User: The target is CpdA, a cyclic AMP phosphodiesterase from Pseudomonadota, and the binder is a nanobody.

Target sequence: MLIAHISDFHVFSDKPETPLVRLDAERVARRVVADLAAFAPRLDAIALTGDLTDAGSAQDYALLQDILAPLSMPVFVVPGNHDRRYALRAAFADRLPFSDSSYLNYETRIGGLKVLALDTLIEGRGDGALVPESLVWLAERLPAGGTEPALVLLHHPPFPSGIQSLDKAALTAGRSEIARLVREYRGPLTILAGHIHRPFQATWNGAHCAVAGSPAFQMALYLTPTPHEPSLVSEPYAYYVYRFEDGNVAVHTRYVYLDD

Starting nanobody: QVQLVESGGGLVQPGRSLRLSCAASGYDLRLSAVAWYRQAPGKQRELVASIFFDGSTKYADSVKGRFTISRDNGKNTVYLQMNSLKPEDTAVYYCNVGYGKYWGQGTQVTVSS

Predicted starting complex, target first:
Amino acid sequence: MLIAHISDFHVFSDKPETPLVRLDAERVARRVVADLAAFAPRLDAIALTGDLTDAGSAQDYALLQDILAPLSMPVFVVPGNHDRRYALRAAFADRLPFSDSSYLNYETRIGGLKVLALDTLIEGRGDGALVPESLVWLAERLPAGGTEPALVLLHHPPFPSGIQSLDKAALTAGRSEIARLVREYRGPLTILAGHIHRPFQATWNGAHCAVAGSPAFQMALYLTPTPHEPSLVSEPYAYYVYRFEDGNVAVHTRYVYLDD
Amino acid sequence: QVQLVESGGGLVQPGRSLRLSCAASGYDLRLSAVAWYRQAPGKQRELVASIFFDGSTKYADSVKGRFTISRDNGKNTVYLQMNSLKPEDTAVYYCNVGYGKYWGQGTQVTVSS
């Protein structure tokens, strides 16, 4: 089973709210989607881990839907801090089994893999949270001692990158509770996130974790343990392809040239 | 080429039933999300029901308990069973796939005494 991990498209229909976002964010998002649609063998699903749009307007989501239209496989989305919960739900409610709650949590399945998508959005803030309702929802679906292979999707990573300025603005509430749920789960567990705008992988509480990069802009690697302002870097863009087979997970980096 | 063809609409009295069909060519409905929408005269198009790729379903509050979306394996067809029809269900009904890209031509449902 093949699942691609992409994140942080930051598409906008008029102007970006974020000064860092490429003015051609639509074009590069379409380039990435064209690569995904042409990938062989066909991808079984795509995880798109938030910041789908830069401003979360209805027009931004209409543009995103047009960008995604060449894809025939499921696209699992979650909200990022640049998304708007009401508009995102309106755009995807016909495609994704959102819970009846105001939060955009949902459970689904692909092959033998349980997919748990989480809403970490705090509207009006850059950081994220798992509220008590969402933690209860997750605990019911990741029970202690559970053995099913599971895939967790969220925008704000609960696991550190080691880039202190970015980590402190990631998941700022509910981190210890999700850590406990992950630690107590016995089955194979993969956690995919975005937000950092820099691809990395981690082992965290026994789970395989990854953040996908962004085609819209990229953050510099800064692991020095001193205060710093986050800075941009120009590095090659890539997304991850996950191969799940017989309890094995292989992760491949797929490079896409965004500029000609 | 993706084609969606809706059928099964008509004129019926309140309290009666209709079954709408959405047949696809060039698109596999069995493993995809399919949505039914409706548009009444002078109103915006609204979501009525969805069947998701895992076979789970969801309904608008206005139709819960009366409408049932289902999928026919082997015919590449999705259905909307509409029971206990009301005058406010009068609309053109459309099926949709491809994140809003592919629409059928619609089928008229008229509920009138």
């Amino acid at each position: 089973m093949l699942i691609a991990h992409i994140s942080d498209f930051h598409v906008f229909s008029d102007k970006p709210e974020t000064p860092l976002v490429r003015l051609d964010a639509e074009r590069v998002a379409r380039r990435v989607v064209a690569d995904l649609a042409a990938f062989a063998p066909r991808l079984d699903a795509i995880a798109l881990t938030g910041d789908l749009t830069d401003a979360g307007s209805a027009q931004d989501y209409a543009l995103l839907q047009d960008i995604l239209a060449p894809l025939s496989m499921p696209v699992f989305v979650v909200p990022g801090n640049h998304d708007r919960r009401y508009a995102l739900r309106a755009a995807f409610a016909d495609r994704l089994p959102f819970s009846d709650s105001s939060y955009l949590n949902y459970e689904t399945r692909i092959g033998g893999l349980k997919v748990l998508a989480l809403d970490t959005l705090i509207e009006g803030r850059g950081d994220g949270a798992l509220v008590p309702e969402s933690l209860v929802w997750l605990a019911e679906r990741l029970p202690a001692g559970g053995t099913e292979p599971a895939l967790v999707l969220l925008h704000h990573p609960p696991f550190p990158s080691g880039i202190q300025s970015l980590d402190k603005a990631a998941l700022t509430a509910g981190r210890s509770e999700i850590a406990r749920l992950v630690r107590e789960y016995r089955g194979p567990l993969t956690i995919l996130a975005g937000h950092i705008h820099r691809p990395f992988q981690a082992t965290w509480n026994g789970a395989h974790c990854a953040v996908a990069g962004s085609p819209a802009f990229q953050m510099a690697l800064y692991l020095t343990p001193t205060p710093h302002e986050p800075s941009l870097v120009s590095e090659p863009y890539a997304y991850y392809v996950y191969r799940f087979e017989d309890g094995n997970v292989a992760v491949h980096t797929r490079y896409v040239y965004l500029d000609d | 080429q993706v084609q969606l063809v809706e059928s099964g609409g008509g004129l019926v009295q309140p309290g009666r039933s209709l079954r709408l069909s959405c047949a696809a060519s060039g698109y596999d409905l069995r493993l995809s999300a399919v949505a039914w929408y409706r548009q009444a005269p002078g109103k915006q198009r609204e979501l009525v029901a969805s069947i998701f790729f895992d076979g789970s379903t969801k309904y608008a509050d206005s139709v819960k308990g009366r409408f049932t979306i289902s999928r026919d394996n082997g015919k590449n067809t999705v259905y909307l069973q509409m029971n206990s029809l009301k005058p406010e269900d009068t609309a053109v009904y459309y099926c949709n796939v491809g994140y809003g890209k592919y629409w059928g031509q619609g089928t008229q449902v008229t509920v009138s005494s």

Where do they meet?

Expert: The site spans target loops around Pro74 and Asp94, with neighboring helices and strands. All structures and binding outcomes here are computer predictions, not measurements. Numbering runs sequentially along each chain, without an antibody scheme.

User: Binder Gly100, in CDR3, grazes target Arg95. Does Gly100Leu give a stronger binder, a weaker one, or no change?

Expert: A weaker one, by prediction. The mutant cannot be placed reliably, but the loop may need glycine's small size or flexibility.

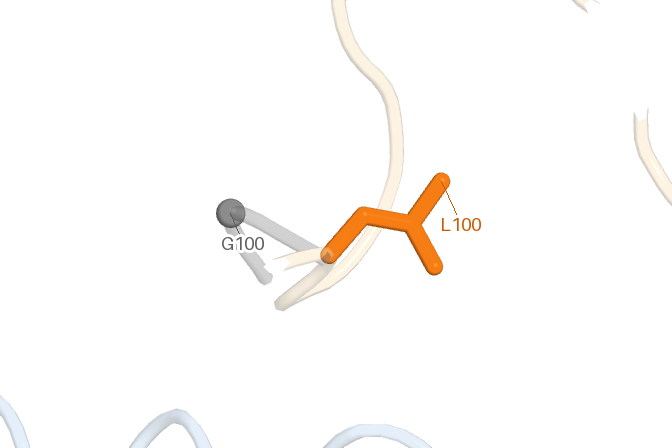
Gly100Leu overlaid on the earlier pose, old side chain gray and new orange, with no target residue (blue elsewhere) near enough to draw. In every panel, a dashed line is a polar contact in that particular model; a bond that most other predictions lack is treated as absent in the text.

User: Binder Ala35 touches target Asp94, while binder Lys58 hydrogen-bonds to the target's Phe98 backbone and forms a salt bridge with its Asp100. Is the effect of Ala35Lys plus Lys58Leu positive, negative, or null?

Expert: Strongly negative for predicted affinity, with no dependable pose. Crowding at 35 or lost polar contacts at 58 could be responsible; neither substitution is isolated.

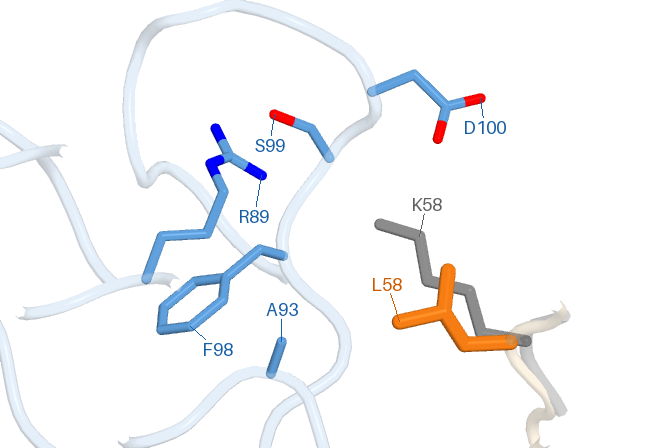
Lys58Leu overlaid on the earlier pose, near target Ala93, Phe98 and Asp100.

User: In CDR2, Ser50 rests against target Asp94 and hydrogen-bonds to its backbone. Is Ser50Ala worth it?

Expert: Probably not; binding is predicted to fall sharply. The new contacts are uncertain, but alanine lacks the hydroxyl, suggesting that bond matters.

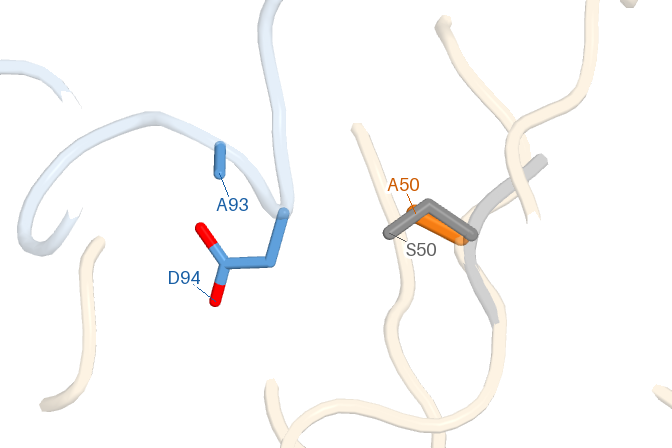
Ser50Ala beside target Ala93 and Asp94.

User: CDR2's Phe53 lies against target Pro74, Phe76 and Thr108. Would you expect Phe53Tyr to loosen the hold?

Expert: No, the predicted hold is about the same, so the starting design remains the current lead. Tyrosine loses Thr108 but keeps Pro74 and Phe76, which apparently suffices.

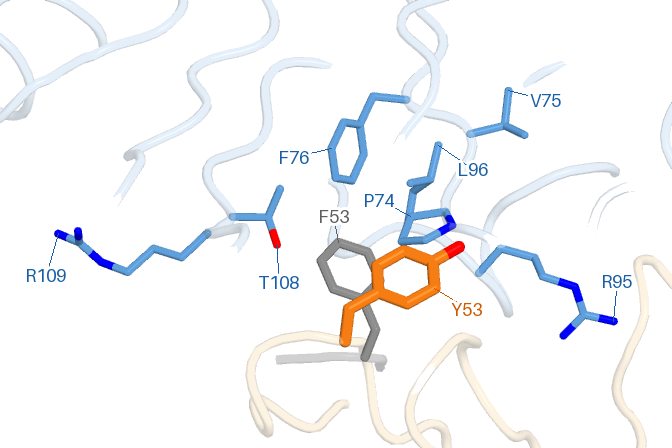
Phe53Tyr among target Pro74, Phe76 and Thr108.

User: Asp54, also in CDR2, hydrogen-bonds to target Thr108. Is Asp54Ser stronger, weaker, or unchanged?

Expert: Predicted weaker, with no trustworthy pose. Serine may be too short for that bond, or the negative charge may matter.

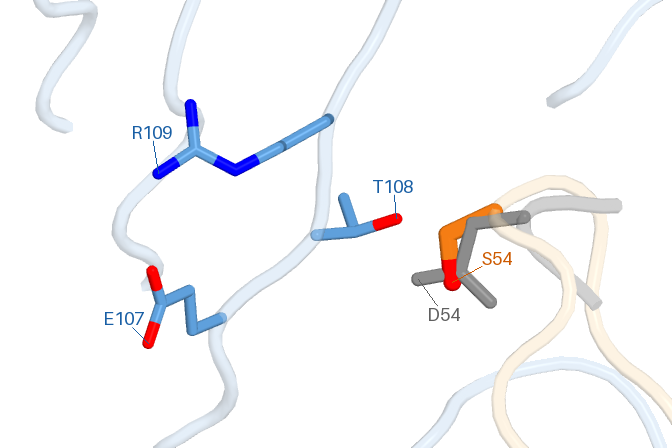
Asp54Ser beside target Glu107, Thr108 and Arg109.

User: Asp54Asn replaces that same partner of target Thr108. Positive, negative, or null?

Expert: The computed effect is strongly negative, and the placement unclear. Asparagine keeps aspartate's size, so both mutants point toward a need for the carboxylate, though why asparagine fares worse is unexplained.

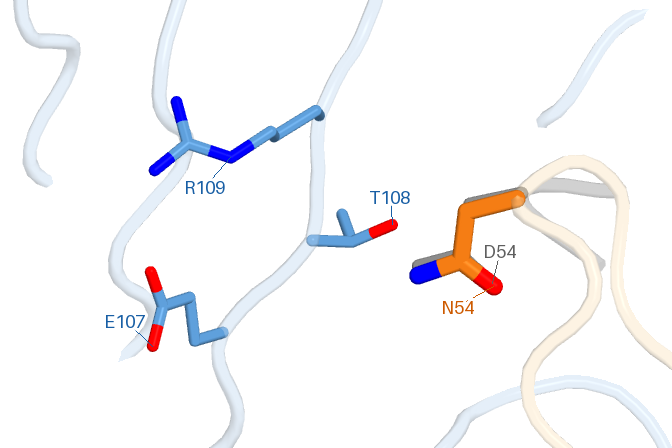
Asp54Asn overlaid on the earlier pose, near target Glu107, Thr108 and Arg109.

User: Back to binder Phe53, against target Pro74, Phe76 and Thr108. Is Phe53His worth making?

Expert: Probably, yes. A gain in binding is predicted, and this becomes the current lead. Histidine keeps those contacts and hydrogen-bonds to the target's Arg109 backbone, likely benefiting from a flat ring that also carries polar nitrogens.

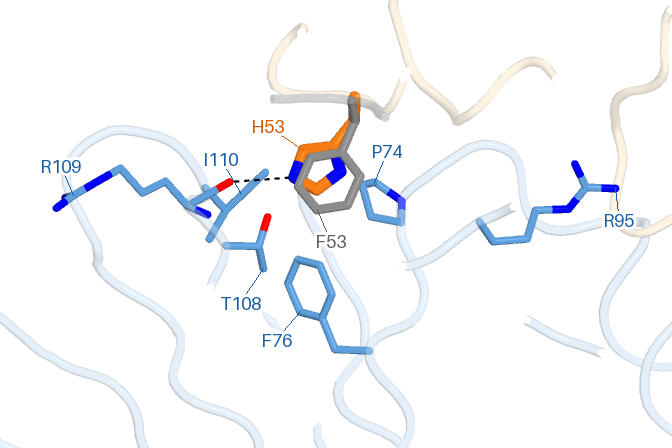
Phe53His among target Pro74, Phe76, Thr108 and Arg109.

User: Would Ser50Asn, replacing the serine bonded to the target's Asp94 backbone, loosen the hold?

Expert: Yes, the modelled hold loosens, so serine stays. Asparagine touches Asp94 without that bond. Contacts appear at target Ser72 and Ala69, but binder Tyr37 loses its packing against Asp94, and binder Lys58 its salt bridge. As with alanine, the missing hydroxyl is a plausible cause.

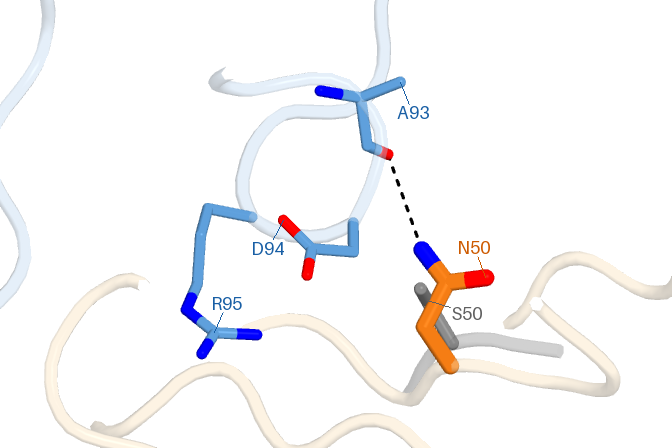
Ser50Asn beside target Ala93, Asp94 and Arg95.

User: CDR3's Gly98 only brushes target Ala69 and Arg95. Where does Gly98Thr belong: stronger, weaker, or no change?

Expert: Essentially no change is predicted, and glycine stays. Threonine skims those residues and target Leu71, perhaps too lightly to matter. Binder Tyr27 also gains contact with target Ser72, without evident benefit.

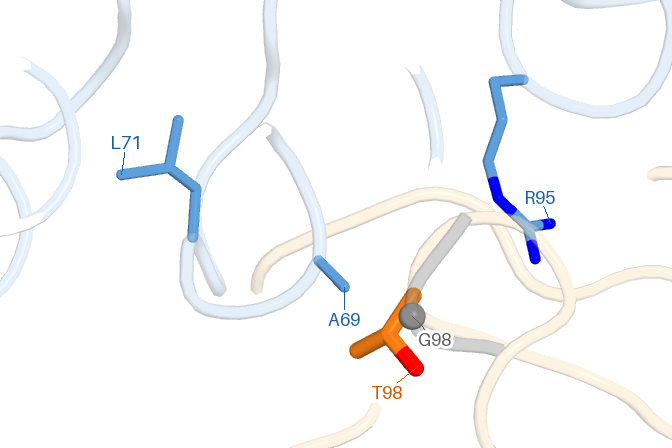
Gly98Thr near target Ala69, Leu71 and Arg95.

User: Phe52 in CDR2 sits against target Arg95, Leu96 and Pro97. Is Phe52Leu positive, negative, or null?

Expert: Positive for predicted affinity, so it joins His53 in the current lead. Leucine covers the same residues. Binder Tyr27 and Ser32 gain hydrogen bonds to the target backbone at Leu71 and Ser72, while binder Tyr37 loses packing against target Asp94, and Lys58 its links to target Phe98 and Asp100. The smaller side chain may let the nanobody settle differently.

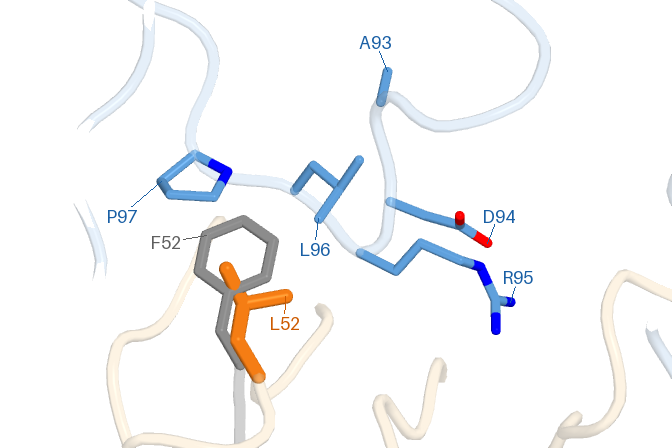
Phe52Leu against target Arg95, Leu96 and Pro97.

User: CDR1's Ser32 now bonds to the target's Ser72 backbone, and CDR3's Tyr102 touches target Ala69. Are Ser32Asn and Tyr102Arg together worthwhile?

Expert: Probably, yes. Binding is expected to improve, and both enter the current lead. Asn32 bonds to the target's Met73 backbone and touches its Pro74, while Arg102 hardly reaches Ala69. Binder Gly98 and Tyr99 gain hydrogen bonds to target Arg95 and Val75. Binder Lys101 loses both a like-charge approach to target Arg30 and a salt bridge to target Asp66. Asparagine's longer reach may help, but neither substitution can take the credit alone.

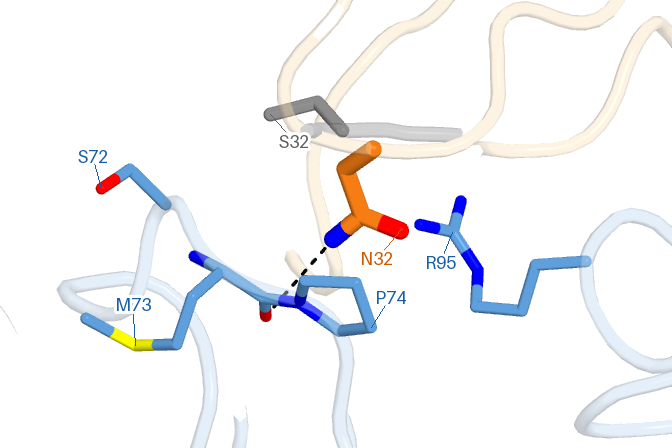
Ser32Asn beside target Ser72, Met73 and Pro74.

User: CDR1's Tyr27 bonds to the target's Ser72 backbone. CDR3's Tyr99 nestles among target Gln65, Leu68, Val75, Phe92 and Arg95. Would Tyr27Ser with Tyr99Arg loosen the hold?

Expert: Yes, greatly, according to the prediction, and no reliable pose emerges. Arginine may suit that partly hydrophobic pocket poorly, especially beside Arg95, but losing Tyr27 could also contribute.

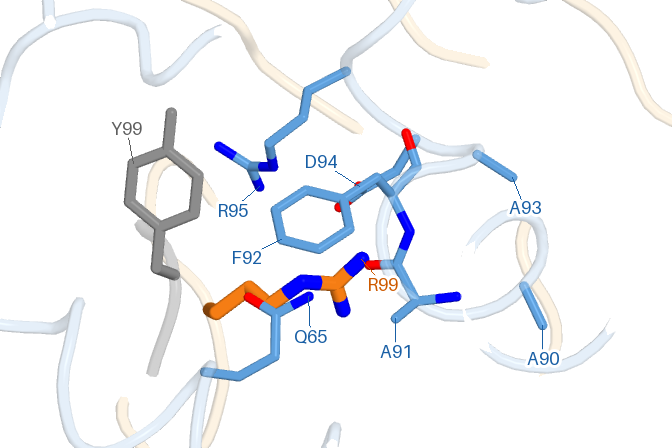
Tyr99Arg overlaid on the earlier pose, near target Gln65, Phe92 and Arg95.

User: Ala33 in CDR1 touches target Arg95. Is the Ala33Glu mutant stronger, weaker, or unchanged?

Expert: Much weaker in the prediction, with its contacts unresolved. Glutamate could in principle pair with arginine, but it may lack room here or be repelled by target Asp94.

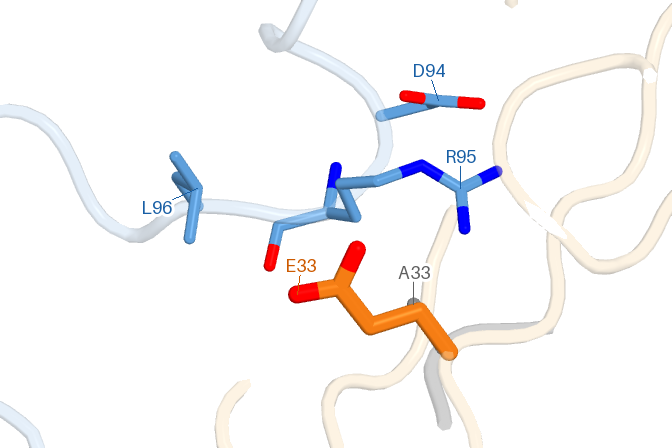
Ala33Glu overlaid on the earlier pose, near target Asp94, Arg95 and Leu96.

User: CDR1's Leu31 leans on target Arg42. Is Leu31Ser positive, negative, or null?

Expert: About null for predicted binding, so leucine stays. Serine trades that contact for a hydrogen bond to the target's Ser72 backbone, possibly an even exchange.

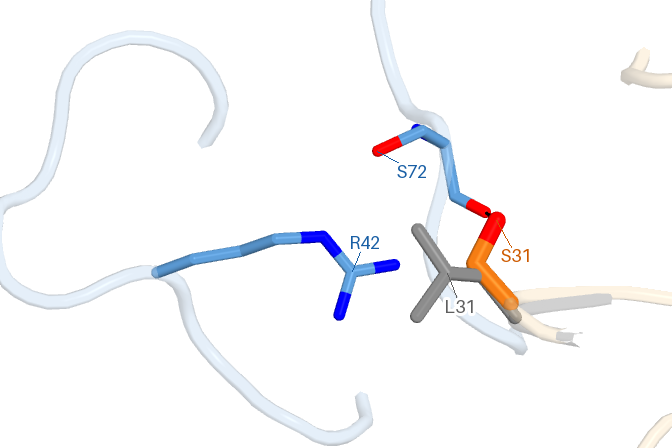
Leu31Ser near target Arg42 and Ser72.

User: Which design comes out best, and what does this target want?

Expert: The best carries Ser32Asn, Phe52Leu, Phe53His and Tyr102Arg. Its predicted binding is far better than the start's, and its interface is confidently modelled.

Final sequence: QVQLVESGGGLVQPGRSLRLSCAASGYDLRLNAVAWYRQAPGKQRELVASILHDGSTKYADSVKGRFTISRDNGKNTVYLQMNSLKPEDTAVYYCNVGYGKRWGQGTQVTVSS

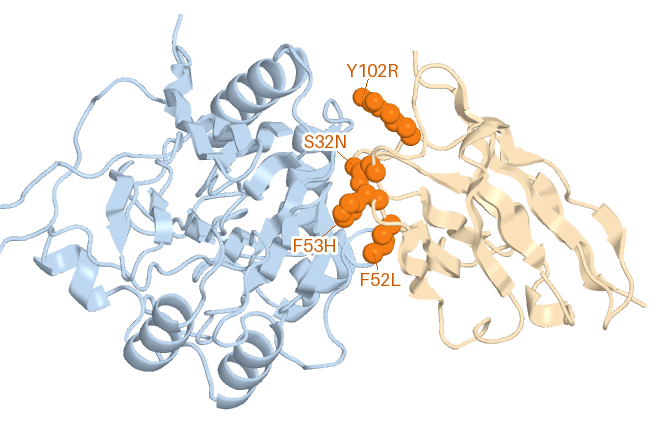
The final complex, target pale blue and binder pale orange, with changed side chains as orange spheres.

The predictions favor a close fit around target Asp94 and Arg95, supplied by the binder's small Ala33, Ser50's hydroxyl and leucine rather than phenylalanine at 52. Framework Tyr37 and Leu47 also touch this loop, though neither is varied.

Along the target's Thr108 and Arg109, they favor histidine's polar ring at binder position 53 and a carboxylate at 54. Binder Tyr27, Asn32 and pocket-filling Tyr99 all hydrogen-bond to target backbone, although their support comes only from paired substitutions.

On the binder, the predictions argue against neutralizing Asp54, replacing Ser50, or putting leucine at 100. Long charged side chains near target Asp94 and Arg95 also look risky, clearly at binder position 33 and tentatively at 35 and 99.